User: The target is a bacterial HTH merR-type domain-containing protein: MHESNSKLYYSIKEVSELTKLKPYVLRYWESEFPSLKPSKNRAGNRTYKQNDISVIFNIKKLLYDKKFTIKGAIEELKNASHEHSRVREVEERDKSVLHEVRNELNNILNELNRH

The starting nanobody, numbered sequentially, is: QVQLQESGGGLVQAGSSLRLACAATGSTSDLEVMGWYRQAPGKQRGMVAIILKNGIMDYADSVKGRFTISRDNAKNTVYLQMNSLKPEDTATYYCHASKNVRDPELRHGDNYWGQGTQVTVSS

Computed backbone of the complex, before any changes:
């Protein structure tokens, strides 16, 4: 998406352009995800740091690419942050298995609720 | 599924006001996003204003300070109060609703559209 980034702070408009997400989507994710808490400047405008942008890209991947629910993505981000100092290979395997089981249960539930 | 019925369009003079309303019927309990888009001849459909269930709102820059969106969740109805109308506001206005918070231009998820109501602002 971009080669390098030396800028310290980004406006919501700049983040919207970088992530291809509308500002109202970014504000909605802020209200839903504890891990996304950008600072506000003296005028009350949101200022994003590089870590905030990385969190936004992770949320986008979880919701759009991996098809997590909002609740599932919140838990995934919480678990990954908490456990990153542990054995990553085991952590990745366990999360993948749980995601697959949840998806299968949701598919079964959807089939039962179709009628 | 969800049907959207717009009302309140018409022909008015510049500087006048109009109030658009859009009632949603059908499977409406999980509608997260409601809003208004508009399309003038020869232009692409663009966002005018949106409002989420939790009250988050967004407006196109060209209408900020003049238009106000509001939502009655009990009636599943969204309103657009349009003040200080300009000839540039002339367009077909479409009601939009969705069950998820995503850009409808990306065509993700369930997006519902009304048939549109014409707003014409003469100078």
């Amino acid at each position: 998406m971009h080669e390098s980034n030396s800028k310290l702070y980004y406006s919501i408009k700049e983040v919207s352009e970088l992530t291809k997400l509308k500002p109202y989507v970014l504000r909605y994710w802020e209200s839903e995800f504890p891990s996304l808490k950008p600072s506000k400047n003296r005028a009350g405008n949101r200022t994003y740091k590089q870590n905030d942008i990385s969190v936004i890209f992770n949320i986008k991947k979880l919701l759009y690419d991996k098809k997590f629910t909002i609740k599932g993505a919140i838990e995934e981000l919480k678990n990954a942050s908490h456990e990153h100092s542990r054995v990553r290979e085991v952590e990745e395997r366990d999360k993948s298995v749980l995601h697959e089981v949840r998806n299968e249960l949701n598919n079964i539930l959807n089939e039962l609720n179709r009628h | 599924q969800v049907q959207l019925q717009e009302s309140g369009g018409g022909l008015v003079q510049a500087g006048s006001s109009l109030r658009l309303a859009c009632a949603a019927t059908g499977s409406t309990s999980d509608l997260e996003v409601m809003g208004w888009y508009r399309q003038a001849p020869g232009k692409q459909r663009g966002m005018v204003a949106i409002i989420l269930k939790n009250g988050i709102m967004d407006y196109a820059d060209s209408v900020k300070g003049r238009f106000t969106i509001s939502r009655d969740n009990a009636k599943n109805t969204v309103y657009l109060q349009m003040n200080s109308l300009k000839p540039e506001d002339t367009a077909t206005y479409y009601c939009h609703a969705s069950k998820n918070v995503r850009d409808p231009e990306l065509r993700h998820g369930d997006n519902y559209w009304g048939q549109g109501t014409q707003v014409t602002v003469s100078s």

Advisor: All structures and effects on binding here are computed estimates, untested by experiment.

User: What do the replacements Ile50Val and Met57Asp do in the binder's CDR2?

Advisor: Ile50 rests against the target's Tyr24, and Met57 hydrogen-bonds through its backbone to the target's Arg27. The pair is predicted to be advantageous and becomes the template, the design that further variants build on and are compared with. Both contacts persist. Valine seems sufficient beside the aromatic ring, and an acid may suit the positive arginine nearby, though either replacement could be responsible.

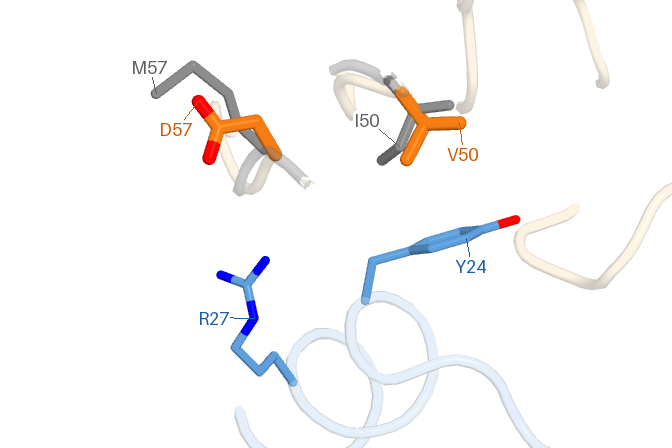
Ile50Val and Met57Asp near Tyr24 and Arg27, with old side chains gray, new ones orange and target residues blue. Only one of the repeated predictions is pictured each time, with dashes for its possible hydrogen bonds; the description keeps to bonds found in a majority of the models.

User: What about Arg102Leu with Leu106Tyr, in CDR3?

Advisor: Arg102 lies against the target's Tyr64, while Leu106 has no consistent contact. This variant underperforms in silico. Leu102 and Tyr106 both touch Tyr64, and Tyr106 and the binder's Asp103 form hydrogen bonds with it. However, Asp103 loses its salt bridge to the target's Lys22, which may outweigh those gains.

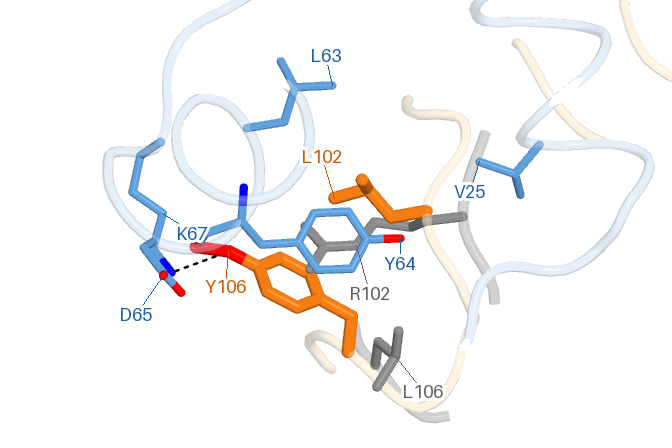
Arg102Leu and Leu106Tyr near the target's Leu63 and Tyr64.

User: Suppose Arg102Phe is paired with Asp103Glu.

Advisor: These alter the residues meeting the target's Tyr64 and Lys22. The combination is predicted to be tolerated, with no clear gain, so the template stays. Phe102 covers the target's Leu63 and Tyr64, while Glu103 trades the salt bridge for a hydrogen bond to Lys22's backbone and packing against Lys22 and Val25. The added nonpolar contact may offset the lost charge pair.

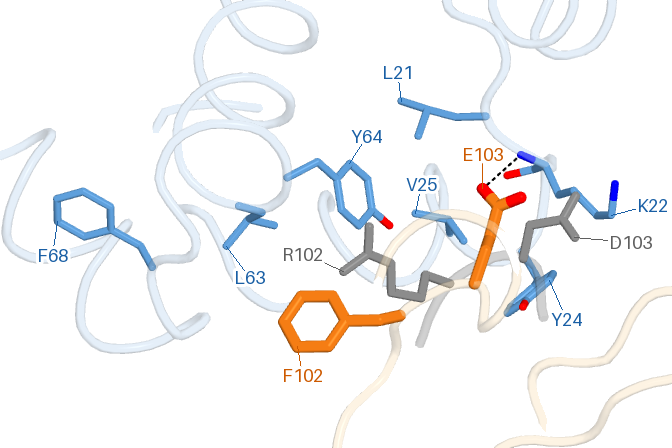
Arg102Phe and Asp103Glu beside the target's Lys22, Val25, Leu63 and Tyr64.

User: How does Glu32Asp in CDR1 fare with Arg102Ala?

Advisor: Glu32 only grazes the target's Tyr28, and Arg102 leans on its Tyr64. By the model, the variant is much less likely to bind. No reliable complex emerges. Alanine may leave too little side chain to cover Tyr64, though the shortened acid could also contribute.

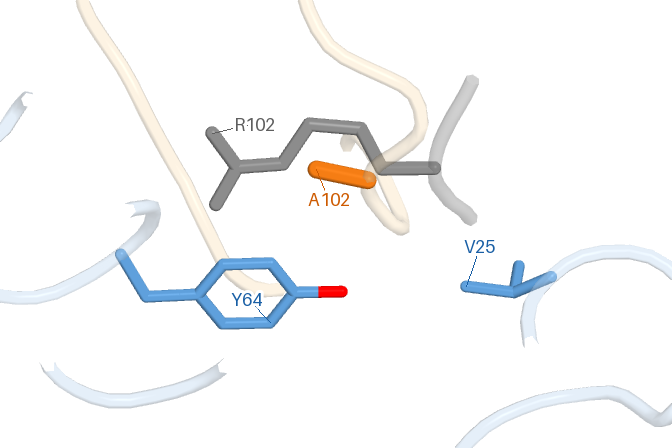
Arg102Ala near the target's Val25 and Tyr64.

User: And Val101Tyr with Arg102Thr?

Advisor: Val101 nestles among the target's Tyr24, Val25 and Tyr28, and its neighbor reaches Tyr64. Replacing both is computed to be highly unfavorable. The binder's placement becomes uncertain, perhaps because tyrosine crowds the valine's niche while threonine offers little reach.

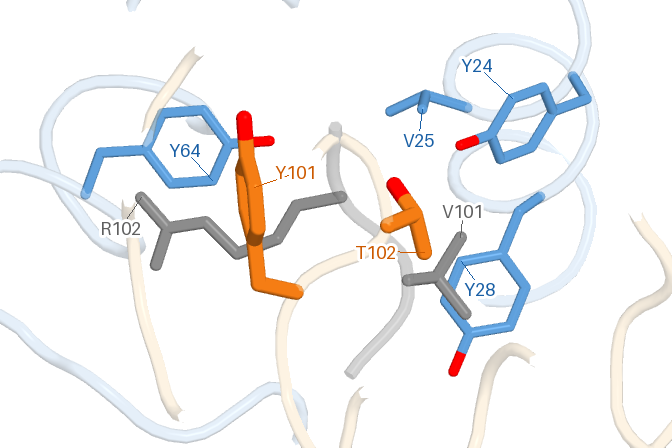
Val101Tyr and Arg102Thr with the target's Tyr24, Val25, Tyr28 and Tyr64.

User: What happens with Val50Ile and Val101Ile?

Advisor: Both valines touch the target's Tyr24, and Val101 also meets Val25 and Tyr28. The prediction is severely damaging, with no dependable binding arrangement. Each side chain grows by just one carbon. Since the starting design accommodates Ile50, crowding at 101 is the likelier cause.

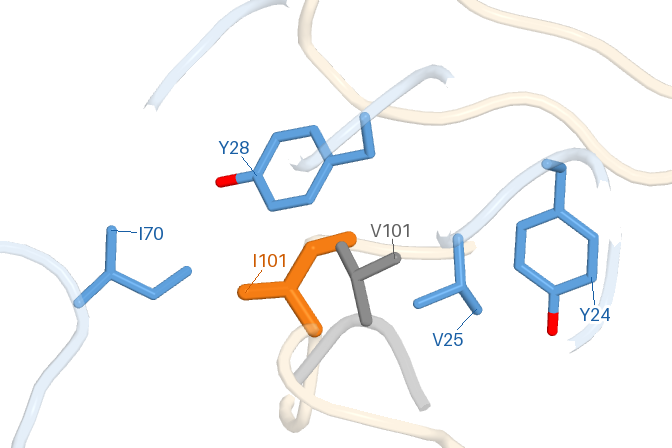
Val101Ile among the target's Tyr24, Val25 and Tyr28.

User: How about Asp58Asn in CDR2 with Arg102Tyr?

Advisor: Asp58 sits against the target's Tyr24, and Arg102 against its Tyr64. In silico, this variant underperforms badly. Both new residues keep those partners and some contacts appear elsewhere, though the binder's framework Met47 leaves Tyr24. The contacts do not explain so large a drop, but removing a negative charge near the target's Arg27 may matter.

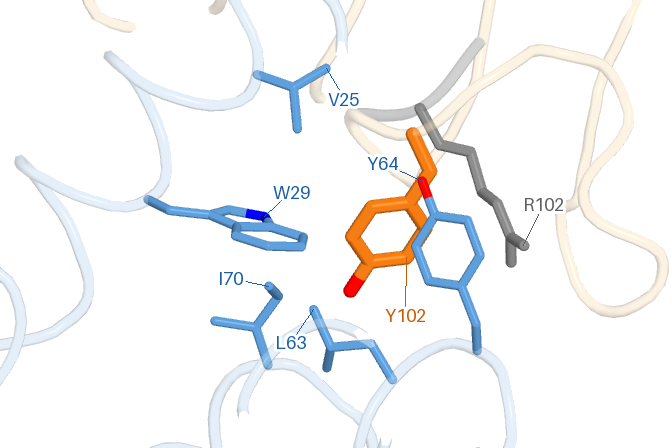
Arg102Tyr near the target's Leu63 and Tyr64.

User: What if Val101Ile accompanies Arg102Leu?

Advisor: The original pair spans the target's Tyr24, Val25, Tyr28 and Tyr64. The change is computed to be strongly unfavorable. Leu102 still meets Tyr64, but Ile101 retains only Tyr28, suggesting that the larger side chain cannot settle where valine does.

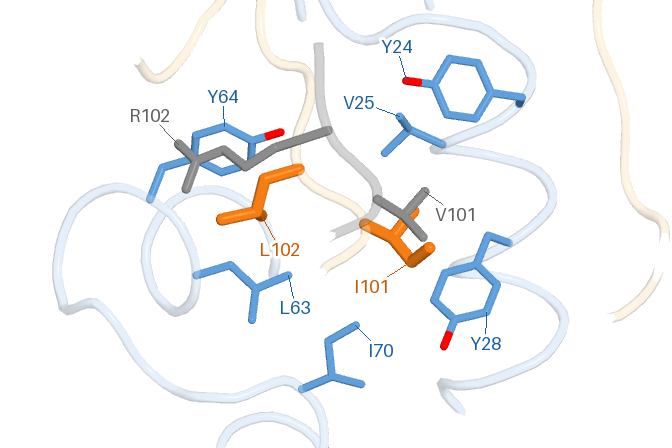
Val101Ile and Arg102Leu beside the target's Tyr24, Val25, Tyr28 and Tyr64.

User: What comes of Asp57Arg with Asp58Trp?

Advisor: Asp57's backbone bonds to the target's Arg27, and Asp58 touches its Tyr24. The model rates this variant less likely to bind. Trp58 spreads over the target's Ile12, Pro23, Tyr24 and Arg27, but Arg57 has no stable partner, and the binder's Met47, Leu52 and Ile56 each lose a tyrosine contact. Tryptophan may displace its neighbors, and the more positive loop may repel Arg27.

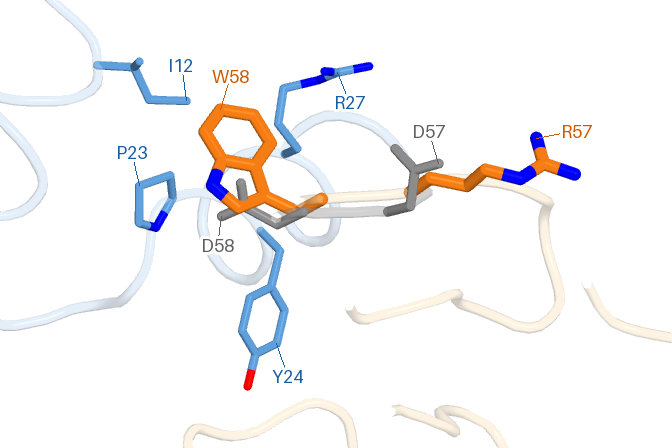
Asp57Arg and Asp58Trp near the target's Ile12, Pro23, Tyr24 and Arg27.

User: And Val101Ile together with Leu106Tyr?

Advisor: Val101 contacts the target's Tyr24, Val25 and Tyr28, whereas Leu106 has no regular partner. This is predicted to be very damaging, and the model finds no convincing complex. All variants carrying Ile101 fall sharply, which points to a tight fit there, although it never appears alone.

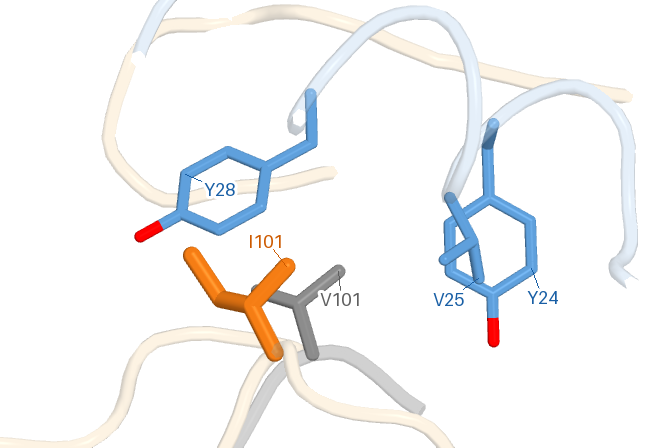
Val101Ile, laid onto the earlier design's pose, by the target's Tyr24, Val25 and Tyr28.

User: What do Ile56Gln in CDR2 and Asp103Glu do?

Advisor: Ile56 lies across the target's Arg27 and Tyr28, and Asp103 pairs with its Lys22. The variant is far less likely to bind, by the model, and has no well-defined position. Glu103 is tolerated alongside Phe102, so suspicion falls more on polar glutamine replacing a hydrophobic contact.

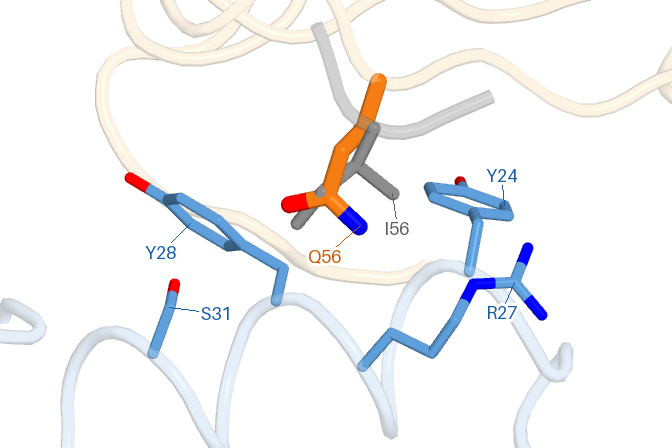
Ile56Gln near the target's Tyr24, Arg27 and Tyr28.

User: How does CDR2 respond to Leu52Tyr with Ile56Val?

Advisor: Leu52 touches the target's Tyr24 and Tyr28, and Ile56 its Arg27 and Tyr28. The computed effect is very unfavorable, leaving no trustworthy pose. An extra ring may not fit against the two tyrosines, or valine may be too short at 56.

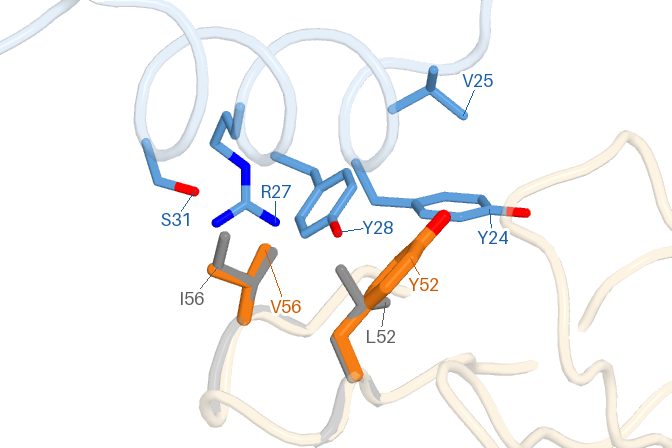
Leu52Tyr and Ile56Val, laid onto the earlier design's pose, near the target's Tyr24, Arg27 and Tyr28.

User: What about Arg102Tyr with Leu106Ala?

Advisor: Of the old residues, only Arg102 holds a steady contact, with the target's Tyr64. The pair is predicted to be damaging. Tyr102 reaches the target's Leu63 as well as Tyr64, and Ala106 remains unengaged. The binder's Asp103 loses its salt bridge to Lys22, apparently without enough compensation.

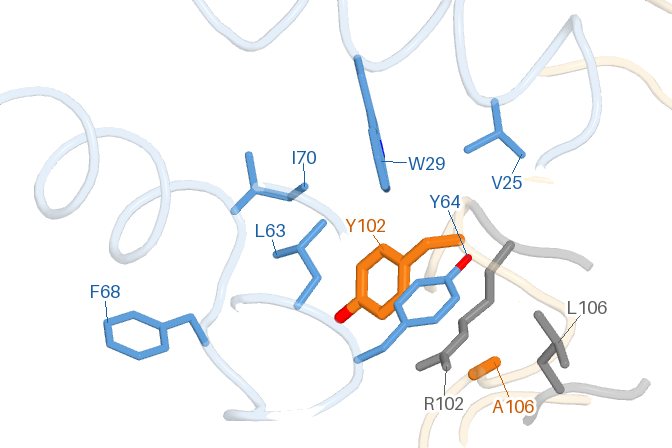
Arg102Tyr and Leu106Ala near the target's Leu63 and Tyr64.

User: Suppose Asp58Leu joins Asp103Glu.

Advisor: Asp58 abuts the target's Tyr24, while Asp103 forms the bridge to Lys22. This variant greatly underperforms in silico, and its docking is unresolved. Losing the acid near the target's Arg27 is a plausible cause, though the longer side chain at 103 may add to it.

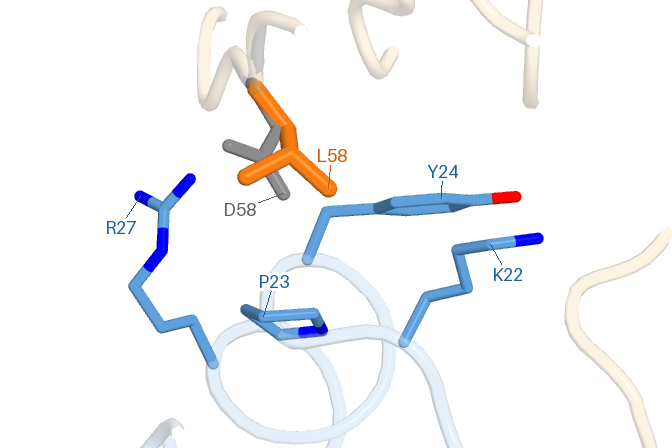
Asp58Leu, laid onto the earlier design's pose, near the target's Tyr24 and Arg27.

User: What is the effect of Arg102Ser with Asp103Gln?

Advisor: The outgoing residues engage the target's Tyr64 and Lys22. The result is computed to be unfavorable. Ser102 gives up Tyr64 and makes a backbone hydrogen bond to the target's Tyr24. Gln103 bonds to the backbone of the target's Lys20 and Lys22 and touches Leu21, Lys22 and Val25. These neutral contacts seem not to repay the lost salt bridge and long side chain.

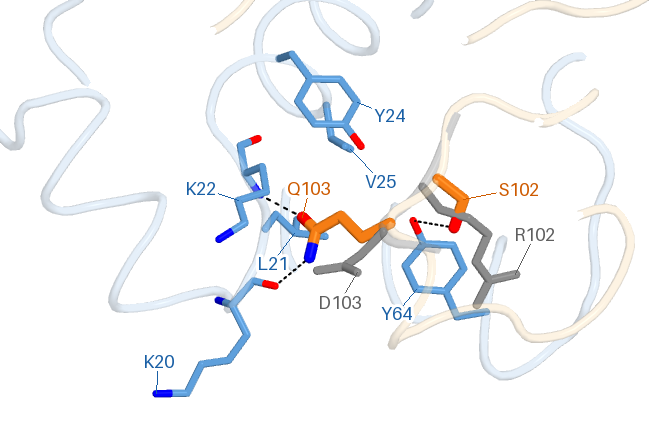
Arg102Ser and Asp103Gln near the target's Lys20, Lys22, Tyr24 and Tyr64.

User: And Asp58Ile with Arg102Tyr?

Advisor: Asp58 borders the target's Tyr24, and Arg102 its Tyr64. Binding is much less likely, by the model, which cannot place this variant with confidence. Tyr102 appears less costly in the variant that keeps Asp58, again suggesting that the acid matters.

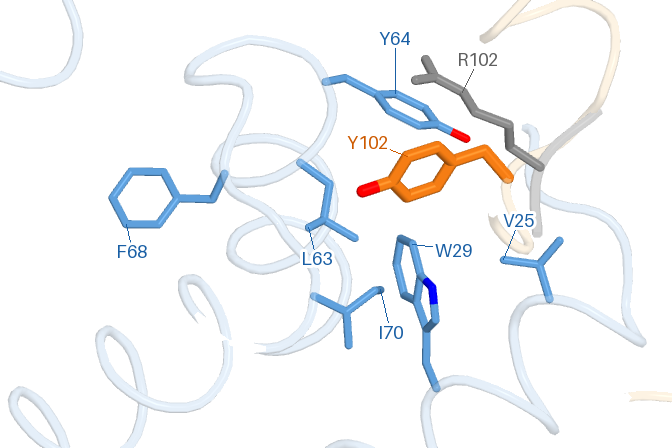
Arg102Tyr beside the target's Leu63 and Tyr64.

User: How do Leu52Val and Asp57Glu fare?

Advisor: Leu52 contacts the target's Tyr24 and Tyr28, and Asp57's backbone bonds to its Arg27. This variant outperforms the template in silico and replaces it. Val52 keeps only Tyr28, and Glu57 preserves the backbone bond. Elsewhere in the binder, Ile56 gains Tyr24, Asp58 forms a salt bridge with Arg27, and Asn54 hydrogen-bonds to the target's Ser31, while Val101 loses Val25. A smaller residue at 52 may let CDR2 settle better, but the two replacements cannot be separated.

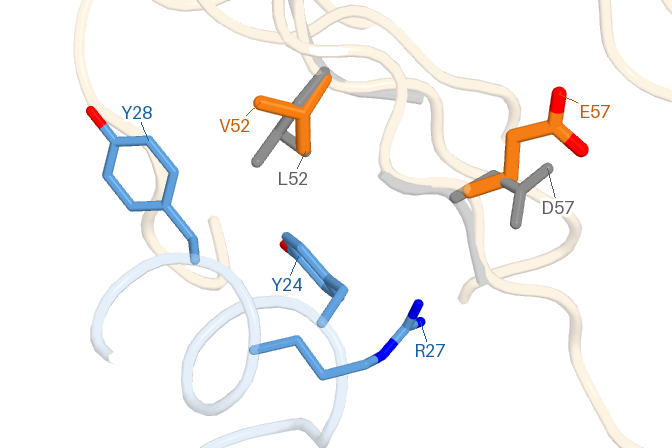
Leu52Val and Asp57Glu near the target's Tyr24, Arg27 and Tyr28.

User: Which design is best overall?

Advisor: The one with Ile50Val, Leu52Val and Met57Glu relative to the start. Its modeled interface is confident, and it is predicted to be far more likely to bind than the starting nanobody.

Its sequence is: QVQLQESGGGLVQAGSSLRLACAATGSTSDLEVMGWYRQAPGKQRGMVAVIVKNGIEDYADSVKGRFTISRDNAKNTVYLQMNSLKPEDTATYYCHASKNVRDPELRHGDNYWGQGTQVTVSS

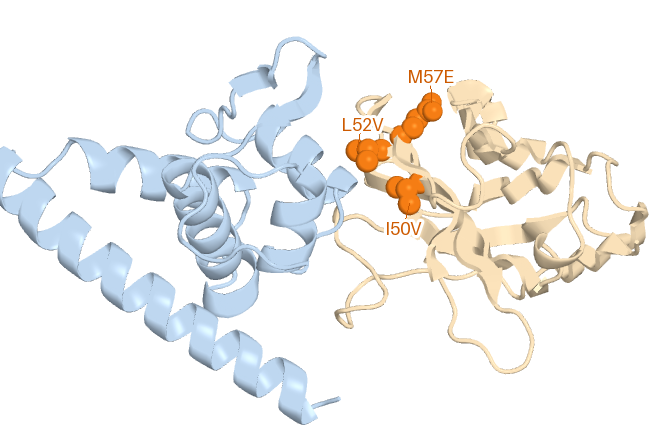
The final complex, with the target pale blue, the binder pale orange and side chains that differ from the start as orange spheres.

User: What does this target want from a binder?

Advisor: The predictions favor compact hydrophobic side chains against the target's Tyr24 and Tyr28: the binder's Val50, Val52, Ile56 and Val101, supported by framework Met47. They also favor acids facing the target's positive residues, with Asp58 pairing with Arg27, Glu57 holding that arginine through its backbone, and Asp103 pairing with Lys22. At the edges, Asn54 bonds to the target's Ser31, and Arg102 lies on Tyr64 while hydrogen-bonding with Tyr24 and Leu63. Phenylalanine with Glu103 is the only tolerated alternative seen at 102.

Since replacements come in pairs, individual effects are inferred. Still, the predictions argue against enlarging 52 or 101, shortening 56 or making it polar, removing the acid at 58, and putting a small residue at 102. Extra contacts do not by themselves improve predicted binding, particularly when they cost existing packing or a salt bridge.